Engineer: The target is the cysteine-rich KTR protein from Breoghania: MIVASVAEINAEGARLAICCPNCARLRYLNIDRLDQKASLEEVAAGLKCTRCLEPEIEVRVMRRDPKTGFWPAESAR

The starting nanobody, numbered sequentially along its chain, is: QVQLQESGGGLVQAGGSLRLSCTTSGFSYGIAYMSWFRQAPGEEREFVGEISLNSGSTRYADSVKGRFTISRDNAKNTFYLQMNSLKTEDTAVYYCARPLAVFDDEDEKDEYGPWGQGTQVTVSS

Folding the sequences together gives this model.
């Protein structure tokens, strides 16, 4: 598979977040409510920023900081 | 690019049945749920039920549980709301909808929009 699927990200224990390029908002997504067969590009095409309604959002793979073990913080500017 | 269009509304007598349809134009990506809502005059939209595209499991509001059934026809990209044992209180405009995003926060309600025209269901006594 050339492009990671939601199921592959879910299986490795990583998370997904929406990142709005317009307002810089970053929020973790409920990965179990996403289409498990979708690619990350397909997920991004189906979402919008809930603050500014920006349709061209980024879906970012989020992983624990290997040094601290913490998930990166959300941003709700 | 995904648009949802409701149909199948009409006038029906109390105790009757009606089946609503929700047709997607284009391919639905990302969100693995489809929800039905309704709105009576002078009231806010209320959740009716939803179906998971991953598992096929359904969930319903208490006011319709046991009377309404959501199903999917994968071959036609169509979702159905089968409404049985209709009551006058079921009179409303019915909408299908998907959330804008689904956040990993149990306390946060999903935001939906934009809404379509809906389909009117009128239950006469």
């Amino acid at each position: 598979m050339i492009v990671a699927s939601v199921a592959e990200i879910n299986a490795e224990g990583a998370r997904l977040a929406i990142c709005c390029p317009n307002c810089a908002r970053l929020r973790y997504l409920n990965i179990d409510r996403l289409d498990q067969k979708a690619s990350l590009e397909e997920v991004a095409a189906g979402l919008k920023c809930t603050r500014c309604l920006e349709p061209e959002i980024e879906v970012r793979v989020m992983r624990r900081d290997p040094k601290t073990g913490f998930w990166p913080a959300e941003s709700a500017r | 690019q995904v648009q949802l269009q409701e149909s199948g509304g009409g006038l029906v007598q109390a105790g009757g049945s009606l089946r609503l349809s929700c047709t997607t134009s284009g391919f639905s990506y990302g969100i693995a749920y489809m929800s039905w809502f309704r709105q009576a005059p002078g009231e806010e939209r209320e959740f009716v039920g939803e179906i998971s595209l991953n598992s096929g499991s359904t969930r319903y509001a208490d006011s319709v549980k046991g009377r309404f059934t959501i199903s999917r026809d994968n071959a036609k990209n169509t979702f159905y709301l089968q409404m049985n044992s209709l009551k006058t209180e079921d009179t409303a405009v019915y909408y299908c909808a998907r959330p804008l995003a689904v956040f990993d926060d149990e306390d946060e309600k999903d935001e939906y929009g934009p809404w379509g025209q809906g389909t009117q269901v009128t239950v006469s006594s």

Analyst: Nothing here is measured; all structures and effects on binding are computed predictions.

Engineer: The first trial changes valine 102 to serine and aspartate 110 to alanine in the binder's CDR3. What happens?

Analyst: Predicted affinity falls, and no reliable pose emerges. Val102 pairs its backbone with target Asn30 and rests against Arg33 and Leu34, while binder Asp110 has no steady partner. Losing valine's nonpolar packing may be the cost, but neither change is isolated.

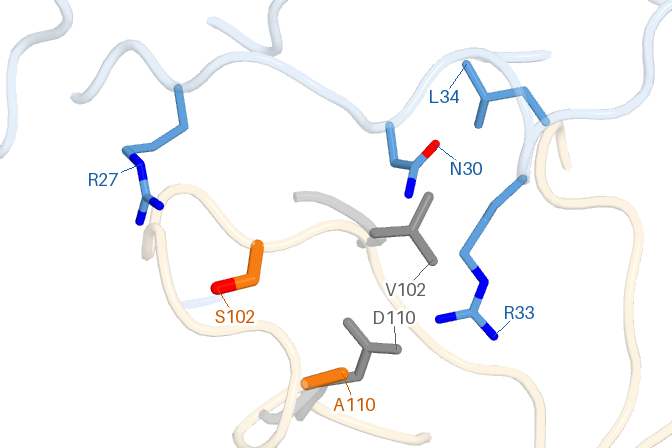
Valine 102 to serine and aspartate 110 to alanine, overlaid on the earlier pose, with old side chains gray, new ones orange and target Arg27, Asn30, Arg33 and Leu34 blue. Throughout, dashed lines are the polar contacts of just the one model drawn; the discussion ignores those that don't recur across predictions.

Engineer: What about glycine 30 to arginine and isoleucine 31 to threonine in CDR1, with leucine 100 to tyrosine in CDR3?

Analyst: The predicted effect is negative. Originally, Gly30 and Leu100 form backbone hydrogen bonds with target Asp35 and Lys48, and Ile31 meets target Leu47. The variant cannot be placed confidently, so the cause is unclear.

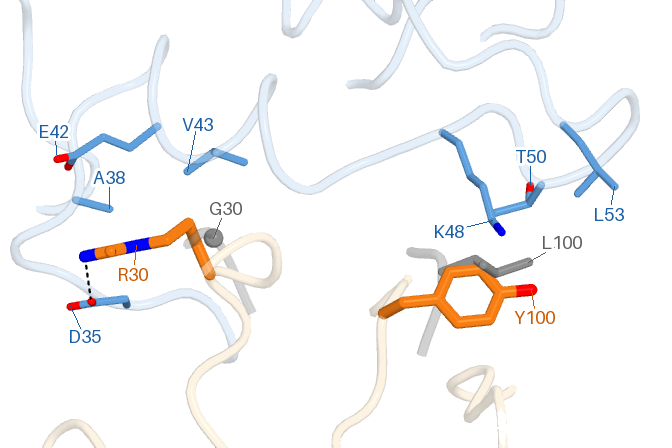
Glycine 30 to arginine and leucine 100 to tyrosine, near target Asp35, Glu42, Lys48 and Thr50.

Engineer: And aspartate 104 to glutamate, glutamate 106 to glycine and aspartate 110 to glutamate, all in CDR3?

Analyst: Predicted affinity rises sharply, making this the best design so far. Glu104 keeps the salt bridge to target Arg15 and backbone bond to Tyr28, while Gly106 grazes target Arg27. Glu110 gains salt bridges to target Arg25 and Arg27, though binder Glu108 loses its own to Arg27. Binder Pro114 now meets target Leu53. Longer acids plausibly suit this basic patch, but the three changes share the credit.

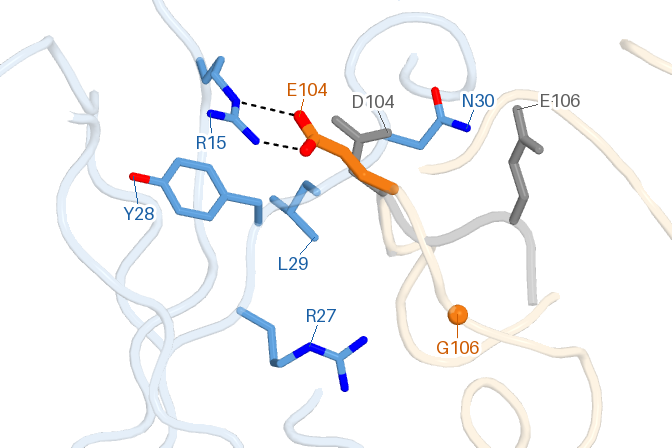
Aspartate 104 to glutamate and glutamate 106 to glycine, with target Arg15, Arg27 and Tyr28.

Engineer: From that design, what does glutamate 110 to serine do?

Analyst: Predicted affinity decreases. Short, neutral serine loses the bridges to target Arg25 and Arg27, and packing by binder Leu100 and Pro114 also goes. This suggests that the charge pairs help hold the loop in place.

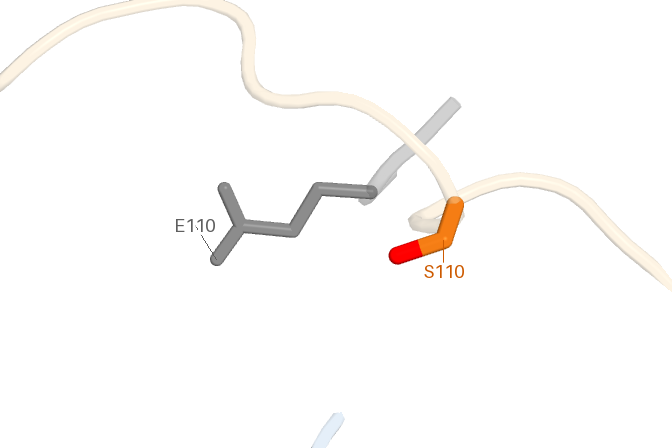
Glutamate 110 to serine, with the old binder overlaid on the new pose.

Engineer: How do serine 28 to glutamine in CDR1 and leucine 100 to arginine fare?

Analyst: The predicted effect is strongly negative, with no dependable pose. Ser28 only brushes target Gly46, whereas Leu100 lies against target Lys48 and Thr50. Arginine might be repelled by that lysine, though glutamine could also contribute.

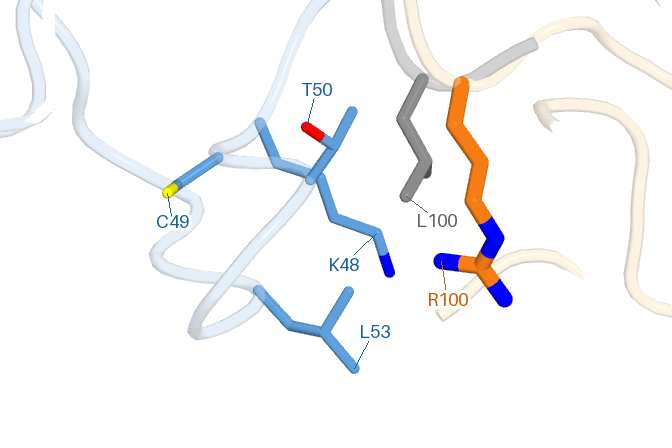
Leucine 100 to arginine, beside target Lys48, Thr50 and Leu53.

Engineer: Suppose we change tyrosine 29 to phenylalanine in CDR1, with glutamate 104 to aspartate and glutamate 111 to isoleucine in CDR3?

Analyst: Predicted affinity falls steeply. Phe29 loses contact with target Glu42, while Ile111 settles against target Thr50. Asp104 keeps its salt bridge and backbone bond but stops packing against target Tyr28, and binder Glu110 loses target Arg27. New polar contacts from binder Asn54 and Glu108 apparently do not compensate.

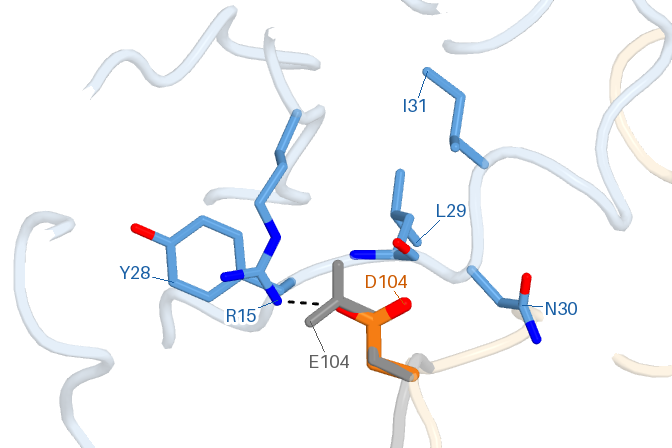
Glutamate 104 to aspartate, with target Arg15, Tyr28 and Asn30.

Engineer: What about tyrosine 33 to phenylalanine in CDR1?

Analyst: Predicted affinity increases, and this becomes the best design so far. Both rings lie against target Arg33, so the hydroxyl seems dispensable. The contacts do not explain the gain; the only difference is that binder Phe103 loses target Ile18.

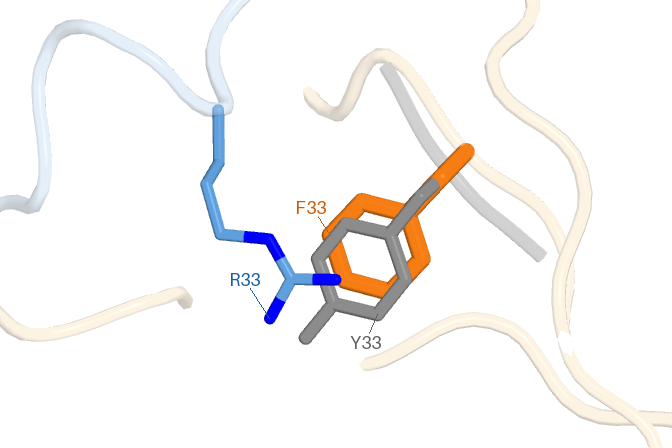
Tyrosine 33 to phenylalanine, beside target Arg33.

Engineer: With that kept, how does glycine 30 to valine do?

Analyst: Predicted affinity is about unchanged, so glycine stays. Valine preserves the backbone bond to target Asp35 and adds packing against Glu42, Val43 and Gly46. However, binder Tyr29, Val102 and Pro114 each lose a contact, perhaps cancelling the benefit.

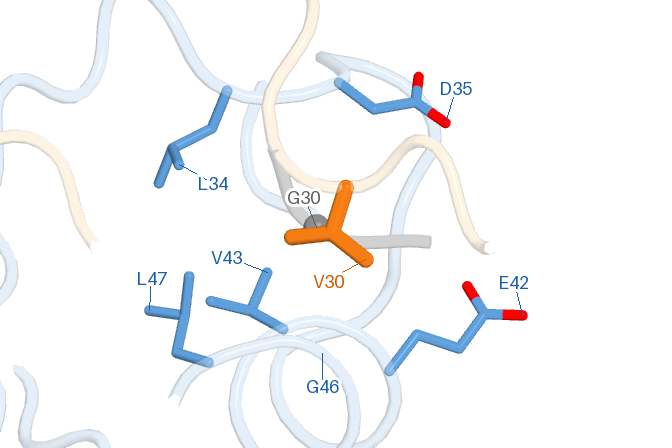
Glycine 30 to valine, among target Asp35, Glu42, Val43 and Gly46.

Engineer: And next door, isoleucine 31 to tryptophan?

Analyst: The predicted effect is negative. Tryptophan keeps the contact with target Leu47, adds Leu34 and Gly46, and hydrogen-bonds to the Gly46 backbone. Yet binder Tyr29 and Val102 lose packing against target Glu42 and Asn30. The bulky ring may gain its contacts at the expense of the wider fit.

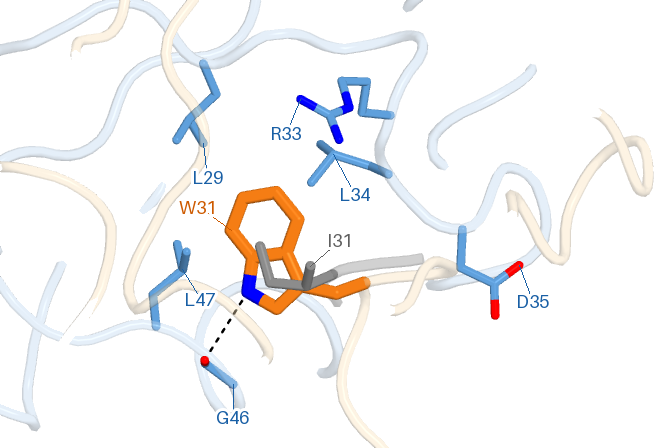
Isoleucine 31 to tryptophan, with target Leu34, Gly46 and Leu47.

Engineer: What follows from glutamate 104 to leucine?

Analyst: Predicted affinity falls. Leucine retains the backbone bond to target Tyr28 and touches Arg15, Tyr28 and Asn30, but cannot form the salt bridge. Binder Asp105 also loses its bridge to target Arg27. Nonpolar contact seems a poor substitute for charge here.

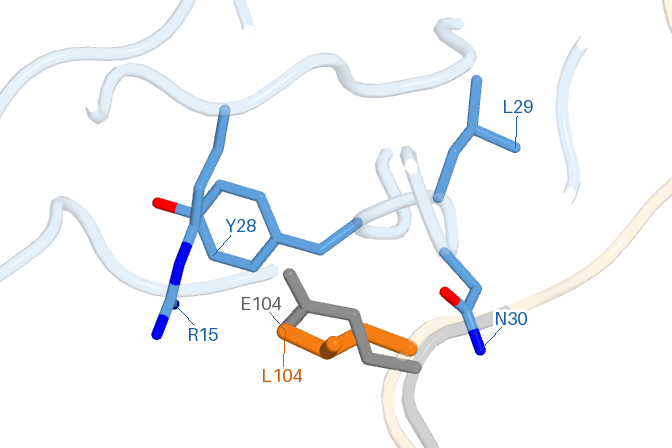
Glutamate 104 to leucine, near target Arg15, Tyr28 and Asn30.

Engineer: How about proline 114 to leucine, at the end of CDR3?

Analyst: It decreases predicted affinity. Proline rests against target Leu53, while leucine finds no lasting contact. Proline's ring restricts the backbone, so it may also help shape the base of the loop.

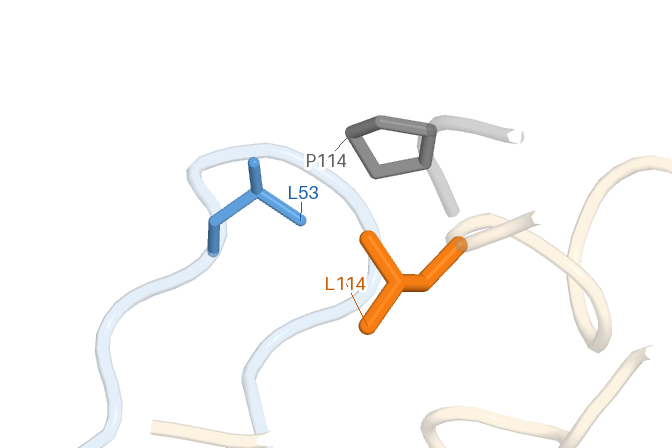
Proline 114 to leucine, with target Leu53.

Engineer: This trial combines arginine 59 to serine in CDR2, glutamate 104 to aspartate and glycine 106 to serine. What is the result?

Analyst: Predicted affinity decreases greatly. Ser59 removes a positive charge near target Arg33, and Asp104 keeps its bridge to target Arg15. But Ser106 loses glycine's light touch on target Arg27, binder Glu110 switches from target Arg27 to Arg33, and Pro114 leaves target Leu53. A rearranged CDR3 may outweigh any relief from repulsion.

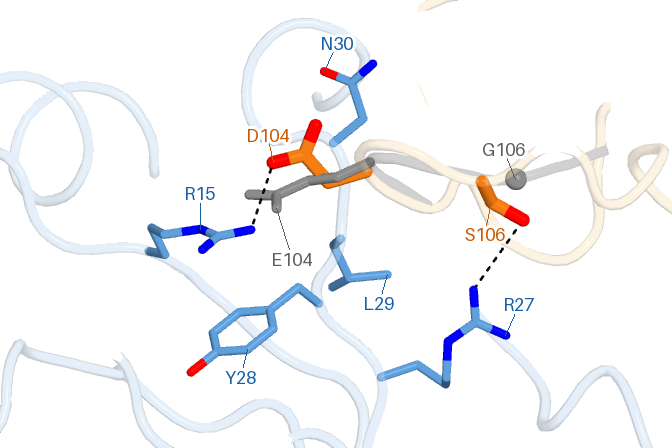
Glutamate 104 to aspartate and glycine 106 to serine, near target Arg15, Arg27 and Tyr28.

Engineer: And arginine 59 to glycine with leucine 100 to isoleucine?

Analyst: The predicted effect is negative. The like charge near target Arg33 disappears again. Ile100 holds on to target Lys48 and Thr50 but loses the contact leucine has here with Leu53. Either isoleucine's branching or glycine's flexibility could be responsible.

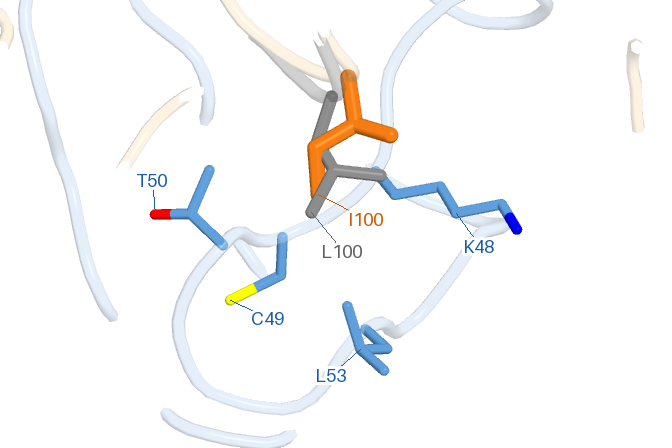
Leucine 100 to isoleucine, beside target Lys48, Thr50 and Leu53.

Engineer: What do tyrosine 29 to phenylalanine and leucine 100 to asparagine do together?

Analyst: Predicted affinity rises, and both enter the best design so far. Phe29 still meets target Glu42. Asn100 keeps the backbone bond and packing with target Lys48 but gives up Thr50 and Leu53, while binder Asn54 regains a hydrogen bond to the backbone of target Gln36. A small polar residue may suit the lysine's surroundings, though the contacts do not settle which change helps.

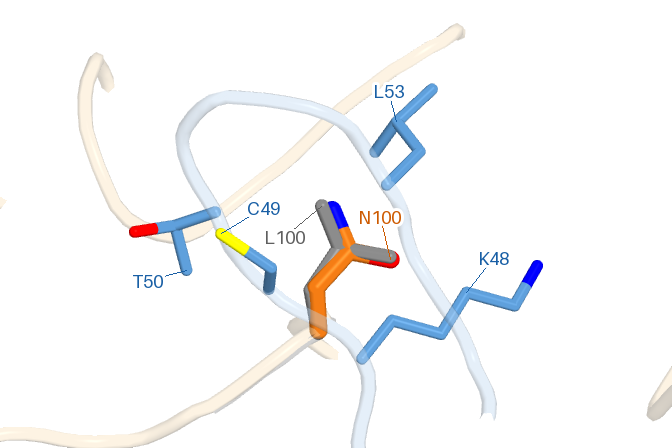
Leucine 100 to asparagine, beside target Lys48, Thr50 and Leu53.

Engineer: From there, what about phenylalanine 103 to aspartate in CDR3?

Analyst: Predicted affinity falls sharply, and the pose becomes uncertain. Phe103 nestles among target Ile18, Arg27, Leu29 and Thr50. A small charged group probably cannot fill that partly hydrophobic site and is costly to remove from water.

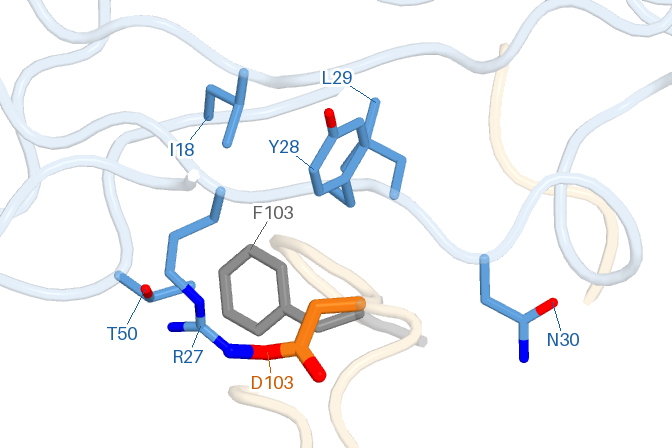
Phenylalanine 103 to aspartate, among target Ile18, Arg27, Leu29 and Thr50.

Engineer: And phenylalanine 103 to tyrosine?

Analyst: The predicted effect is roughly neutral, so phenylalanine remains. Tyrosine keeps the same packing and adds a hydrogen bond to target Thr50. The ring appears to be what matters; the new bond may only repay the hydroxyl's lost bonds to water.

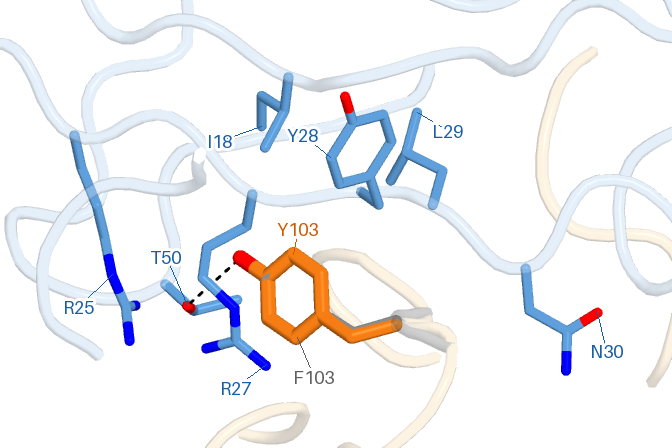
Phenylalanine 103 to tyrosine, among target Ile18, Arg27, Leu29 and Thr50.

Engineer: Back in CDR1, how does serine 28 to tyrosine fare?

Analyst: Predicted affinity stays about level, and serine is kept. It only skims target Asp35, and tyrosine finds no stable partner, which suggests a peripheral position. Binder Glu110 gains a bridge to target Arg77 without evident benefit.

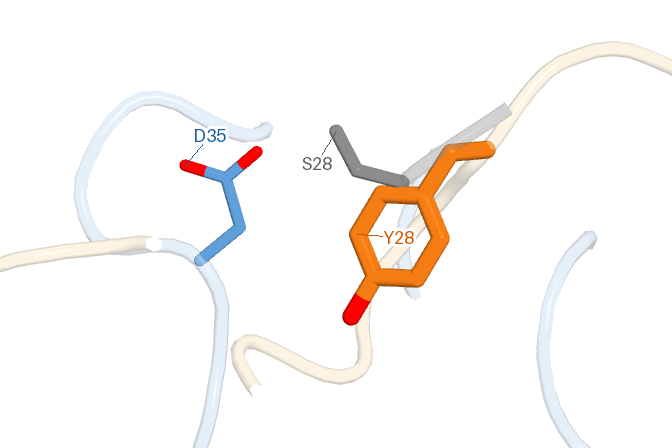
Serine 28 to tyrosine, near target Asp35.

Engineer: What happens with glutamate 111 to asparagine?

Analyst: Predicted affinity decreases. Both residues merely graze target Thr50, so the contacts offer no explanation.

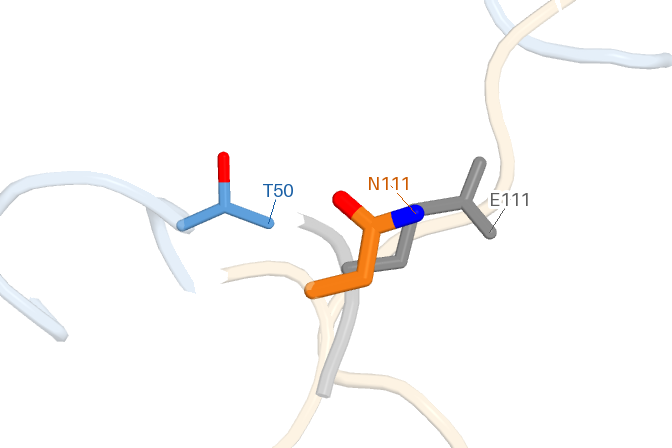
Glutamate 111 to asparagine, near target Thr50.

Engineer: And glutamate 104 to aspartate on its own?

Analyst: The predicted effect is strongly negative. Aspartate retains the bridge to target Arg15 and backbone bond to Tyr28, but loses packing against that tyrosine. Binder Glu110 also loses its bridges to target Arg25 and Arg27. Every return to aspartate costs Glu110 its Arg27 bridge, suggesting that glutamate's extra methylene helps position the whole loop.

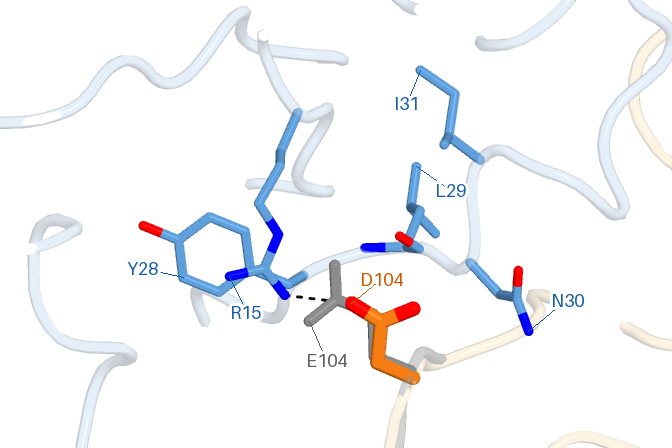
Glutamate 104 to aspartate, with target Arg15, Tyr28 and Asn30.

Engineer: Which design is best overall?

Analyst: It combines tyrosine 29 to phenylalanine, tyrosine 33 to phenylalanine, leucine 100 to asparagine, aspartate 104 to glutamate, glutamate 106 to glycine and aspartate 110 to glutamate. Its interface is confidently modelled, and its predicted affinity is far above the starting design's: QVQLQESGGGLVQAGGSLRLSCTTSGFSFGIAFMSWFRQAPGEEREFVGEISLNSGSTRYADSVKGRFTISRDNAKNTFYLQMNSLKTEDTAVYYCARPNAVFEDGDEKEEYGPWGQGTQVTVSS

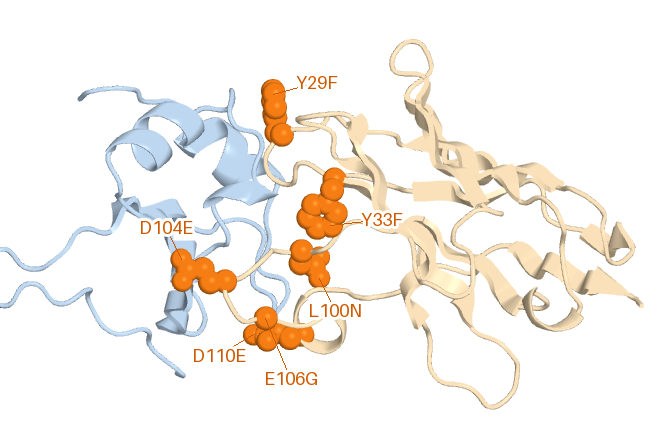
The final complex, with the target pale blue, the binder pale orange and side chains that differ from the start as orange spheres.

Engineer: So what does this target want from a binder?

Analyst: The predictions favor an acidic CDR3 with enough reach: glutamate at 104 for target Arg15, and at 110 for target Arg25 and Arg27. They also favor an aromatic ring at binder position 103, against target Ile18 and Leu29. Backbone bonds from binder positions 30, 32, 100, 102 and 104 run through the interface, while binder Phe33 and Glu50 meet target Arg33.

Elsewhere in the binder, they favor keeping Ile31, Glu111, Pro114 and probably Val102, with Phe29 and Asn100 supported only as a pair. They argue against shortening or neutralizing Glu104, stripping the charge from Glu110, and placing aspartate at 103 or tryptophan at 31. Tyrosine and arginine at 100 look risky, although neither appears alone. Extra contacts by themselves do not reliably raise predicted affinity.